The target is a PepSY domain-containing protein, and the chain shown may be one domain of it.

Target sequence: MSFTHAANETSSIRTPAGQSLSLGDSYADMQSRMHLSPSSMITHELQEGKNRYLAMDYTYEVENMLYTITIVNDRVKKIEWLNTDQDMQTKITKQ

The binder is a nanobody, a single antibody domain that reaches its target mainly through three loops, CDR1, CDR2 and CDR3. Residues are numbered sequentially along each chain, not by an antibody scheme.

Starting binder sequence: QVQLVESGGGLVQPGRSLRLSCAASGYTVSSYFMAWYRQAPGKQRELVASIFSKGSTKYADSVKGRFTISRDNGKNTVYLQMNSLKPEDTAVYYCNVFAGGYWGQGTQVTVSS

Every complex described here is a computed model, and every binding outcome is a prediction drawn from such models, not a measurement.

In the starting model, all three loops meet the target. In CDR1, binder Tyr32 lies against target Ile42, and Phe33 reaches Leu66 and Thr84. In CDR2, Phe52 covers Glu61, Leu66 and Thr84, Ser53 hydrogen-bonds to Glu61 through both its backbone and its side chain, and Lys58 forms a salt bridge with Asp85. In CDR3, Phe98 spreads over a broad patch from Ala7 through Leu66, Tyr67 and Thr68 to Glu80, Trp81 and Leu82, with Ala99 beside it on Thr68. Framework residues Tyr37, Arg45, Tyr94 and Trp103 hold the target's Phe3 and Ala6. This design is the first parent; each variant is compared with the parent of its moment and replaces it only if it ranks better.

The first variant carries S31T in CDR1. It ranks level with the parent, which stays. Ser31 only grazes target Ser39, and Thr31 does little more, adding a light touch on Ser40. An extra methyl group at the rim probably has too little to press against to matter.

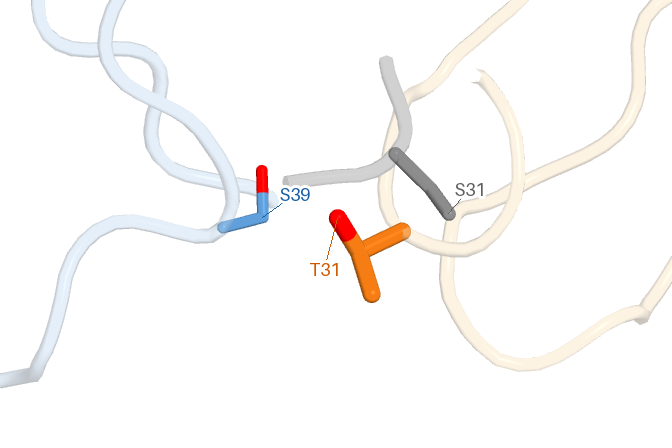
S31T, with the old side chain in gray, the new one in orange and target residue Ser39 in blue. Only one of the repeated predictions is pictured each time, with dashes for its possible hydrogen bonds; the text goes by what most predictions agree on, which may be fewer bonds.

Next come S31T, S53N and K58Y together, one change in CDR1 and two in CDR2. The variant ranks worse, and the parent is kept. Its model is too uncertain to give contacts for the new side chains. In the parent, Ser53 bonds to Glu61 and Lys58 pairs with Asp85. Tyrosine has no positive charge to offer that aspartate, a plausible part of the loss, though the changes cannot be separated here.

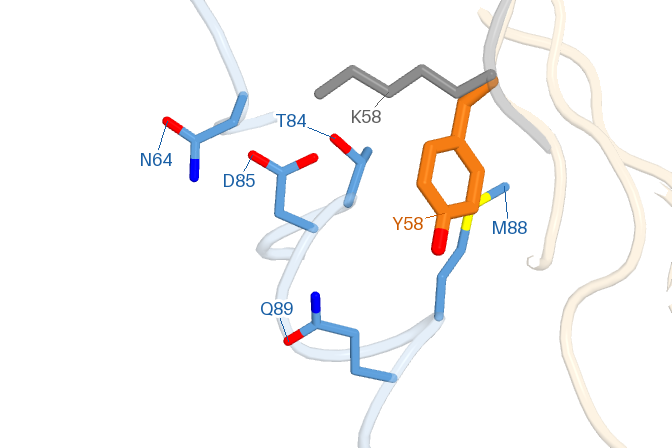
K58Y, laid onto the parent's pose, near target residues Asn64, Thr84, Asp85, Met88 and Gln89.

F52N replaces the CDR2 phenylalanine with a small polar side chain. No real change in affinity is expected, and the parent stays. Phe52 rests on Glu61, Leu66 and Thr84, whereas Asn52 keeps only a slight touch on Glu61. Elsewhere, Arg45 leaves Phe3 and Ala99 leaves Thr68, while Tyr102 gains a hydrogen bond to His44. That new bond may offset some of the lost contact, but the model does not settle it.

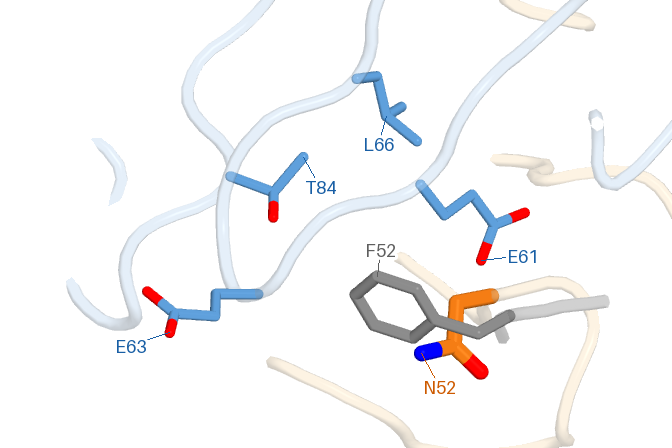
F52N, with target residues Glu61, Glu63, Leu66 and Thr84.

S53T keeps the hydroxyl at this CDR2 position and adds a methyl group. Predicted binding is essentially unchanged, so the parent carries on. Thr53 retains both hydrogen bonds to Glu61 and also lies against it, while Ala99 loses its contact with Thr68. Keeping the hydroxyl probably explains why the swap is tolerated.

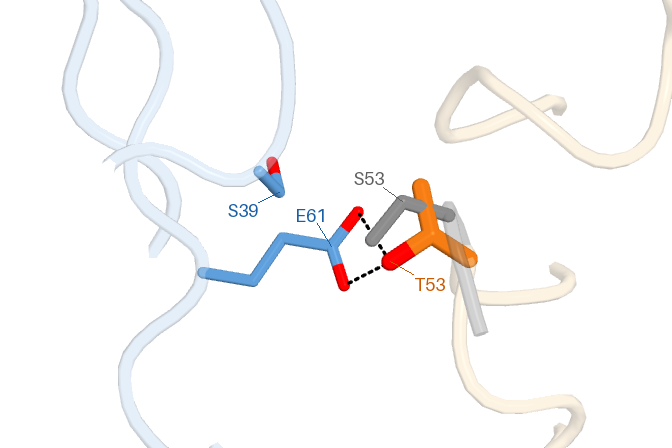
S53T, with target residues Ser39 and Glu61.

G100A adds a single methyl group in CDR3. The variant ranks about the same, and the parent is retained. Gly100 only brushes Glu80, and Ala100 has no lasting contact with the target. With so little at stake on either side, a neutral result is unsurprising.

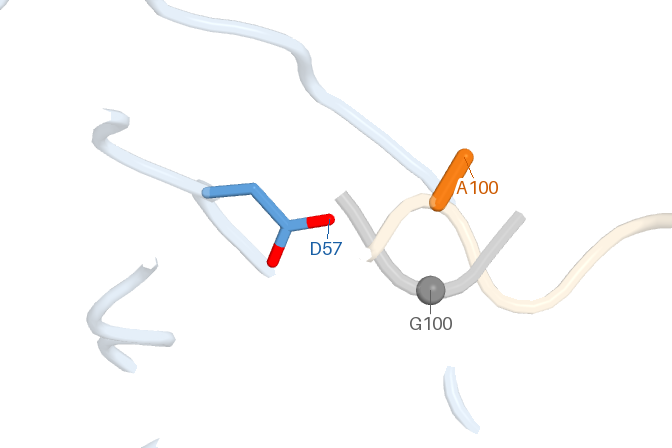
G100A, with the old binder laid onto the new pose and target residue Asp57 drawn.

S50W, K54D and K58Q all fall in CDR2. Together they are predicted to impair binding, and the parent remains. The model gives no reliable contacts for the new residues. Ser50 had no steady partner and Lys54 only grazed Glu61, but Lys58 held the salt bridge to Asp85. Two positive charges disappear and a negative one arrives near an acidic part of the target, which likely hurts; the share of each change is unknown.

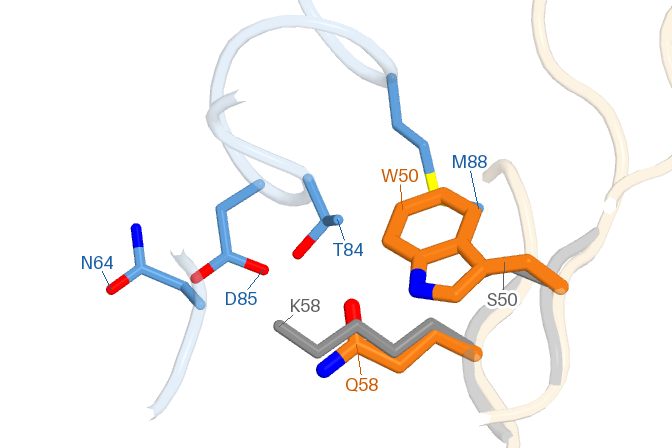
K58Q and S50W, laid onto the parent's pose, near target residues Asn64, Thr84, Asp85 and Met88.

Y32G strips a CDR1 tyrosine down to a bare glycine. The predicted effect is positive, and this variant becomes the parent. Tyr32 lay against Ile42; Gly32 merely touches Glu61. The gain therefore comes despite a lost contact. Perhaps the bulky ring was crowding its surroundings, but the contacts themselves do not show why its removal helps.

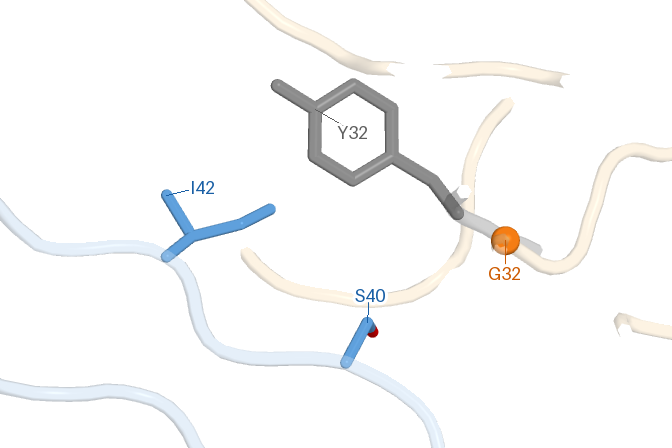
Y32G, with target residues Ser40 and Ile42.

On the new parent, S53H puts an imidazole ring where the small CDR2 serine sat. It ranks worse and is not carried forward. His53 keeps both hydrogen bonds to Glu61 and gains contact with Ser39 and Glu61, so nothing listed is lost. Size is the likeliest objection: threonine was tolerated here in the earlier parent, and histidine is considerably larger.

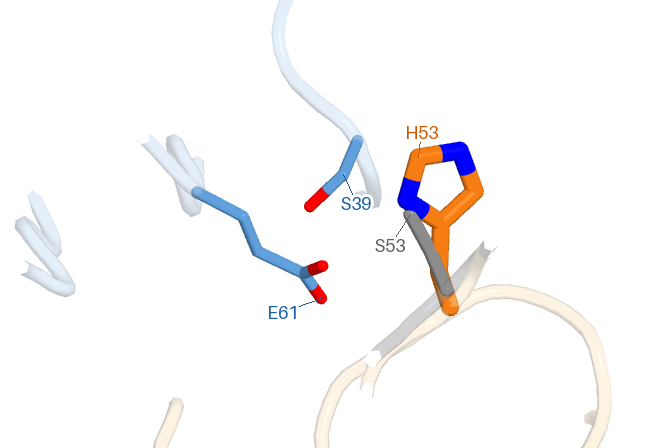
S53H, with target residues Ser39 and Glu61.

Y27Q and F33Q in CDR1 are joined by F98A in CDR3. The variant is expected to reduce affinity strongly, and the parent stays. Three aromatic rings go at once: Tyr27 from Ile42, Phe33 from Leu66 and Thr84, and Phe98 from its wide patch, which now includes Thr59. The new side chains cannot be placed reliably. Losing so much nonpolar surface together is a reasonable explanation, but it does not say which ring matters most.

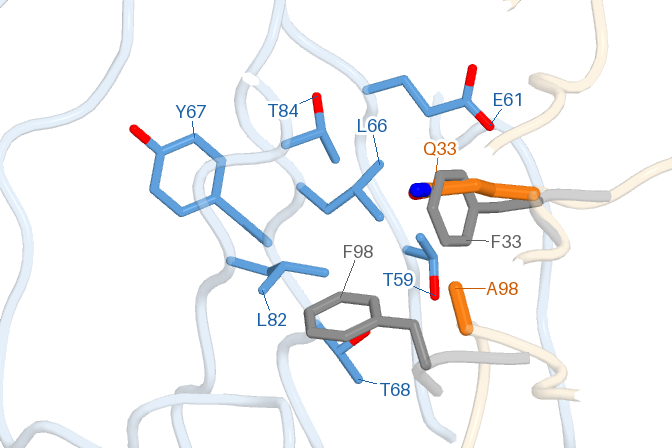
F98A and F33Q, laid onto the parent's pose, near target residues Thr59, Glu61, Leu66, Tyr67, Thr68, Leu82 and Thr84.

S50A in CDR2 is combined with N96S and F98A in CDR3. Predicted binding improves by a large margin, and the variant becomes the parent. Phe98 gives up its broad patch, and Ala98 just touches Thr59 and Thr68. Ala50 lightly meets Met88, while Ser96 loses a faint contact with Ala6. The binder also settles differently: Tyr27 reaches Ser40, Phe33 reaches Leu82 and Leu47 reaches Met88, though Phe52 leaves Leu66. Shedding the large Phe98 ring may permit this closer arrangement, but the three changes were made together and none can be credited alone.

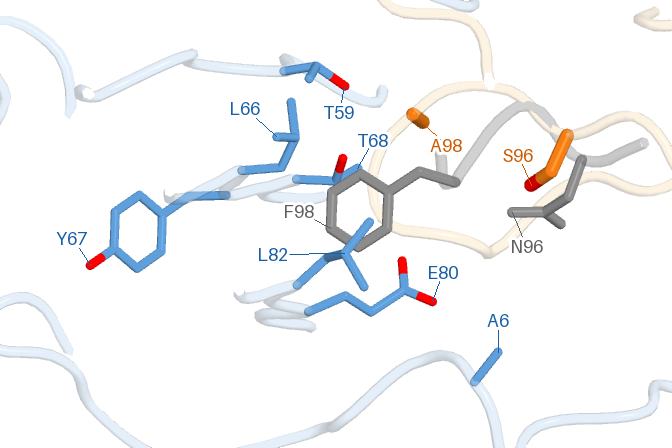
F98A and N96S, with target residues Ala6, Thr59, Leu66, Tyr67, Thr68, Glu80 and Leu82.

S31T, A50S and S53V follow, one change in CDR1 and two in CDR2. This variant ranks far worse, leaving the parent in place. Thr31 and Ser50 make only light contacts, much like the residues they replace. Val53 keeps the backbone hydrogen bond to Glu61 but loses the one from the side chain, since valine has no hydroxyl. That loss probably contributes, even though Phe33 gains a backbone hydrogen bond to the same glutamate.

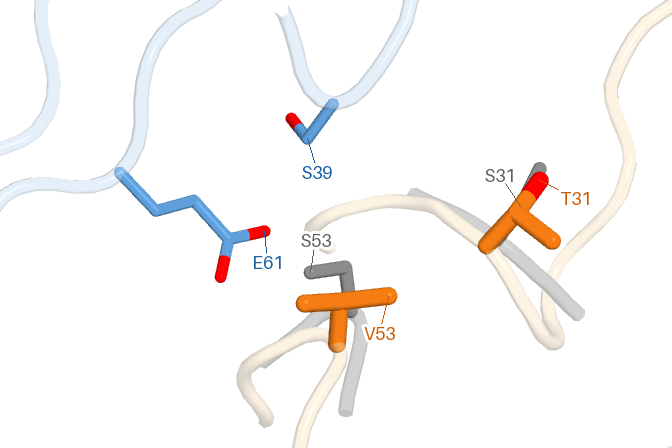
S53V and S31T, with target residues Ser39 and Glu61.

F52Y adds one hydroxyl to the CDR2 phenylalanine. The variant ranks worse, and the parent holds. Tyr52 still covers Glu61, exchanges its packing on Thr84 for a hydrogen bond to the same residue, and touches Leu66. On paper this looks like a fair trade, so the contacts do not account for the decline.

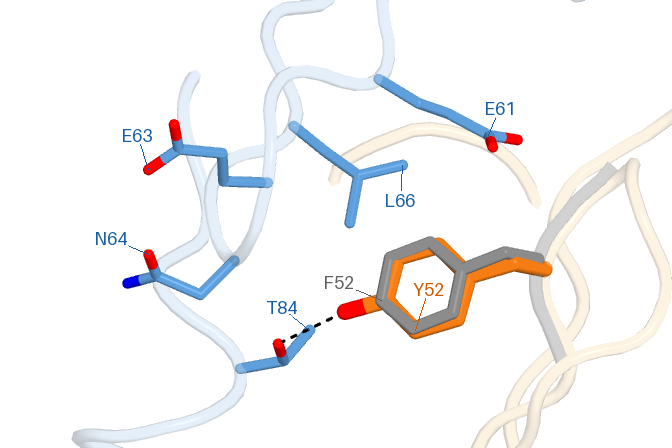
F52Y, with target residues Glu61, Glu63, Asn64, Leu66 and Thr84.

V97A, A99N and G101E alter three CDR3 positions. A large loss of affinity is expected, and the parent is kept. Val97 and Gly101 only skim Ile42 and Glu80. Ala99 does more, sitting against Leu66, Glu80 and Trp81 while its backbone hydrogen-bonds to Thr68. The new contacts are unresolved, but placing a negative charge at position 101, close to Glu80, is a likely source of repulsion.

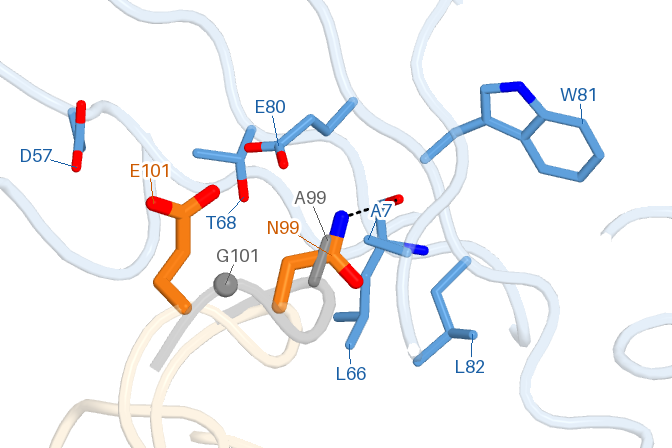
A99N and G101E, with target residues Ala7, Asp57, Leu66, Thr68, Glu80, Trp81 and Leu82.

A99M tests the same CDR3 alanine alone with a long, nonpolar side chain. The predicted effect is strongly negative, so the parent stays. Met99 touches more of the target, adding Ala7, Tyr67, Thr68 and Leu82, yet the backbone hydrogen bond to Thr68 is gone and Phe33 loses Leu82. Methionine is probably too large for this spot, displacing better-placed neighbors.

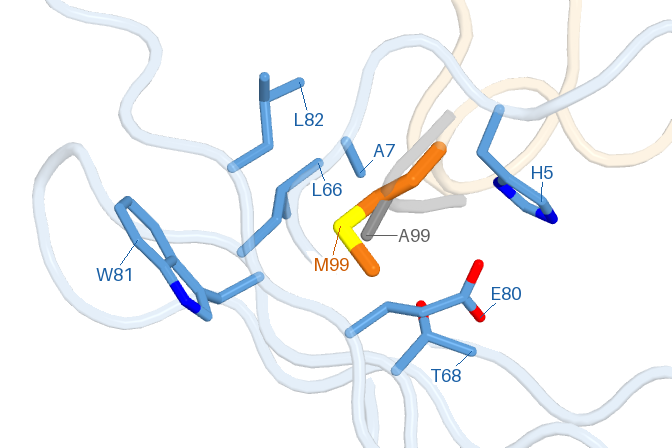
A99M, with target residues His5, Ala7, Leu66, Thr68, Glu80, Trp81 and Leu82.

F33E in CDR1 is paired with A98P and A99V in CDR3. The variant ranks far below the parent, which remains. Phe33 rests on Leu66, Leu82 and Thr84, and no dependable contacts replace these or those of Ala99. A charged glutamate is a poor match for the two leucines, a likely contributor among three changes that cannot be untangled.

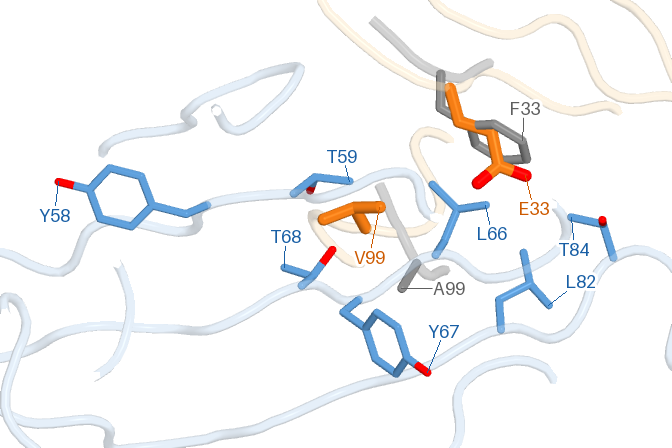
A99V and F33E, laid onto the parent's pose, near target residues Tyr58, Thr59, Leu66, Tyr67, Thr68, Leu82 and Thr84.

Y27R exchanges a CDR1 aromatic ring for a long, positively charged chain. Binding is predicted to weaken, and the parent is unchanged. Tyr27 lies on Ser40 and Ile42; Arg27 has just a slight touch on Thr43. Phe33 gains a backbone hydrogen bond to Glu61, but Leu47 lets go of Thr84. Losing an aromatic surface beside Ile42 plausibly outweighs the gain.

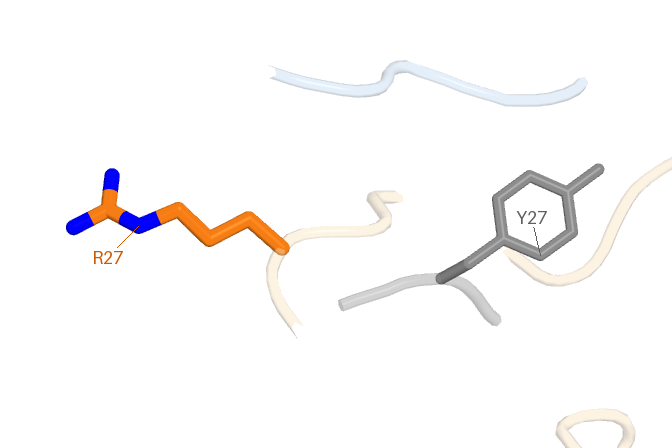
Y27R, with the old binder laid onto the new pose; no target residue is close enough to be drawn.

G32R, F52H and G100N touch all three loops. The combination ranks worse and is set aside. Arg32 only grazes Ser39, while His52 hydrogen-bonds to Glu61 and Thr84 and Asn100 meets Glu80. The binder shifts, however, and Phe33 loses Leu82, Ala60 loses Met88 and Ala99 loses Glu80. The new polar contacts apparently do not repay those losses, though no single change can be blamed.

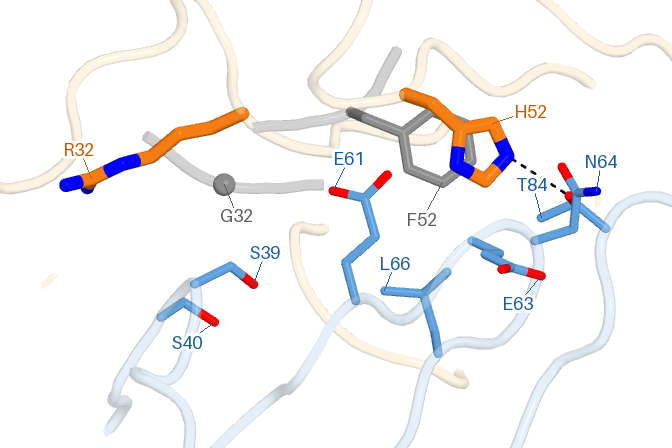
F52H and G32R, with target residues Ser39, Ser40, Glu61, Glu63, Asn64, Leu66 and Thr84.

F33A in CDR1 comes with A50Y and K58L in CDR2. Affinity is expected to fall sharply, and the parent stands. Phe33 covers Leu66, Leu82 and Thr84, while Lys58 pairs with Asp85, hydrogen-bonds to Thr84 and lies along Met88. The replacements have no reliable placement. Leucine cannot keep the salt bridge and alanine offers far less surface than phenylalanine, so both may contribute, alongside the bulky Tyr50.

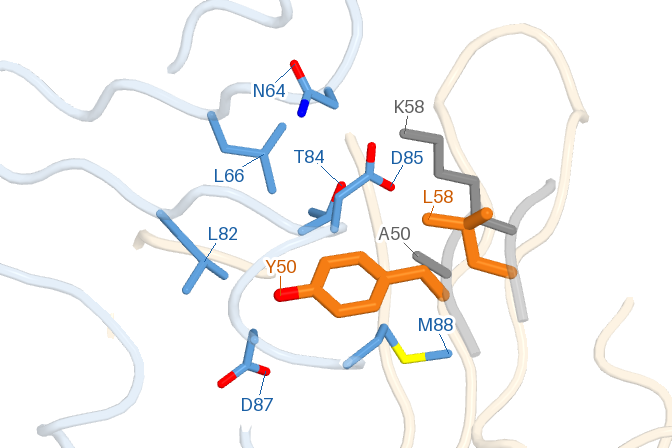
K58L and A50Y, with target residues Asn64, Leu66, Leu82, Thr84, Asp85, Asp87 and Met88.

A99V makes a modest enlargement of the CDR3 alanine, by itself. It ranks worse, and the parent is retained. Val99 keeps the backbone hydrogen bond to Thr68 and adds contact with Ala7, Thr68 and Leu82, but Phe33 loses Leu82 and Ala60 loses Met88. As with methionine, extra bulk here seems to cost contacts elsewhere.

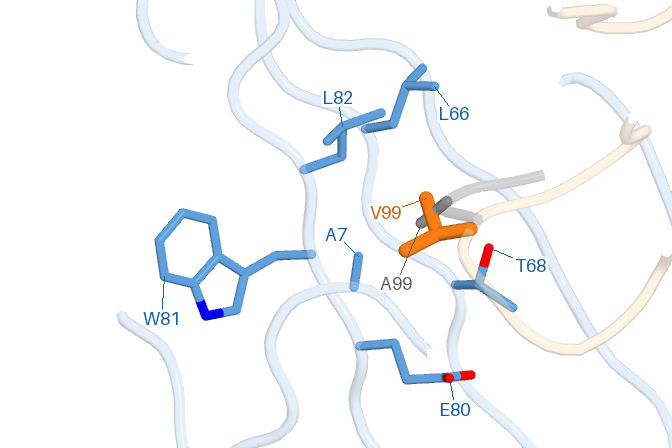
A99V, with target residues Ala7, Leu66, Thr68, Glu80, Trp81 and Leu82.

The best-ranked design is therefore the parent that carries Y32G, S50A, N96S and F98A. It ranks far better than the starting binder, with moderate confidence in its modeled interface.

Final binder sequence: QVQLVESGGGLVQPGRSLRLSCAASGYTVSSGFMAWYRQAPGKQRELVAAIFSKGSTKYADSVKGRFTISRDNGKNTVYLQMNSLKPEDTAVYYCSVAAGGYWGQGTQVTVSS

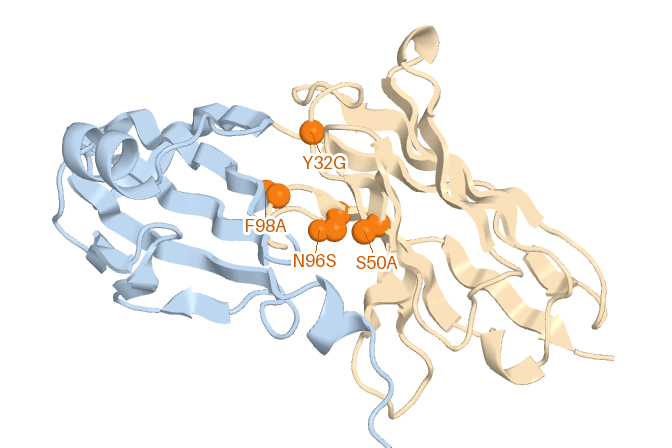
The whole final complex, with the target in pale blue, the binder in pale orange and the side chains that differ from the start as orange spheres.

For this target, the predictions favor a binder that sets aromatic and small residues against the strand surface around Ile42, Leu66 and Leu82, and a positive charge against the helix bearing Asp85. At position 27, tyrosine suits Ser40 and Ile42; arginine alone ranks worse. Position 33 appears to want phenylalanine against Leu66, Leu82 and Thr84, since glutamine, glutamate and alanine all appear in variants that rank far worse, though always with other changes. Position 58 likely needs lysine for Asp85, with the same caution about combined changes.

At position 53, a small side chain with a hydroxyl fits Glu61: serine works, threonine was neutral in the starting design, and histidine ranks worse. Position 99 favors alanine, whose backbone bonds to Thr68; valine is worse and methionine much worse. Phenylalanine at position 52 is best kept in the final design, although asparagine was neutral at the start. Glycine at position 32 is favored over tyrosine. Alanine at 50 and 98 and serine at 96 are supported only as a group.

What to avoid is bulk at position 99, loss of the positive charge facing Asp85, and added negative charge near the target's acidic residues. More contacts do not guarantee a better prediction: several variants gain them locally and still rank worse.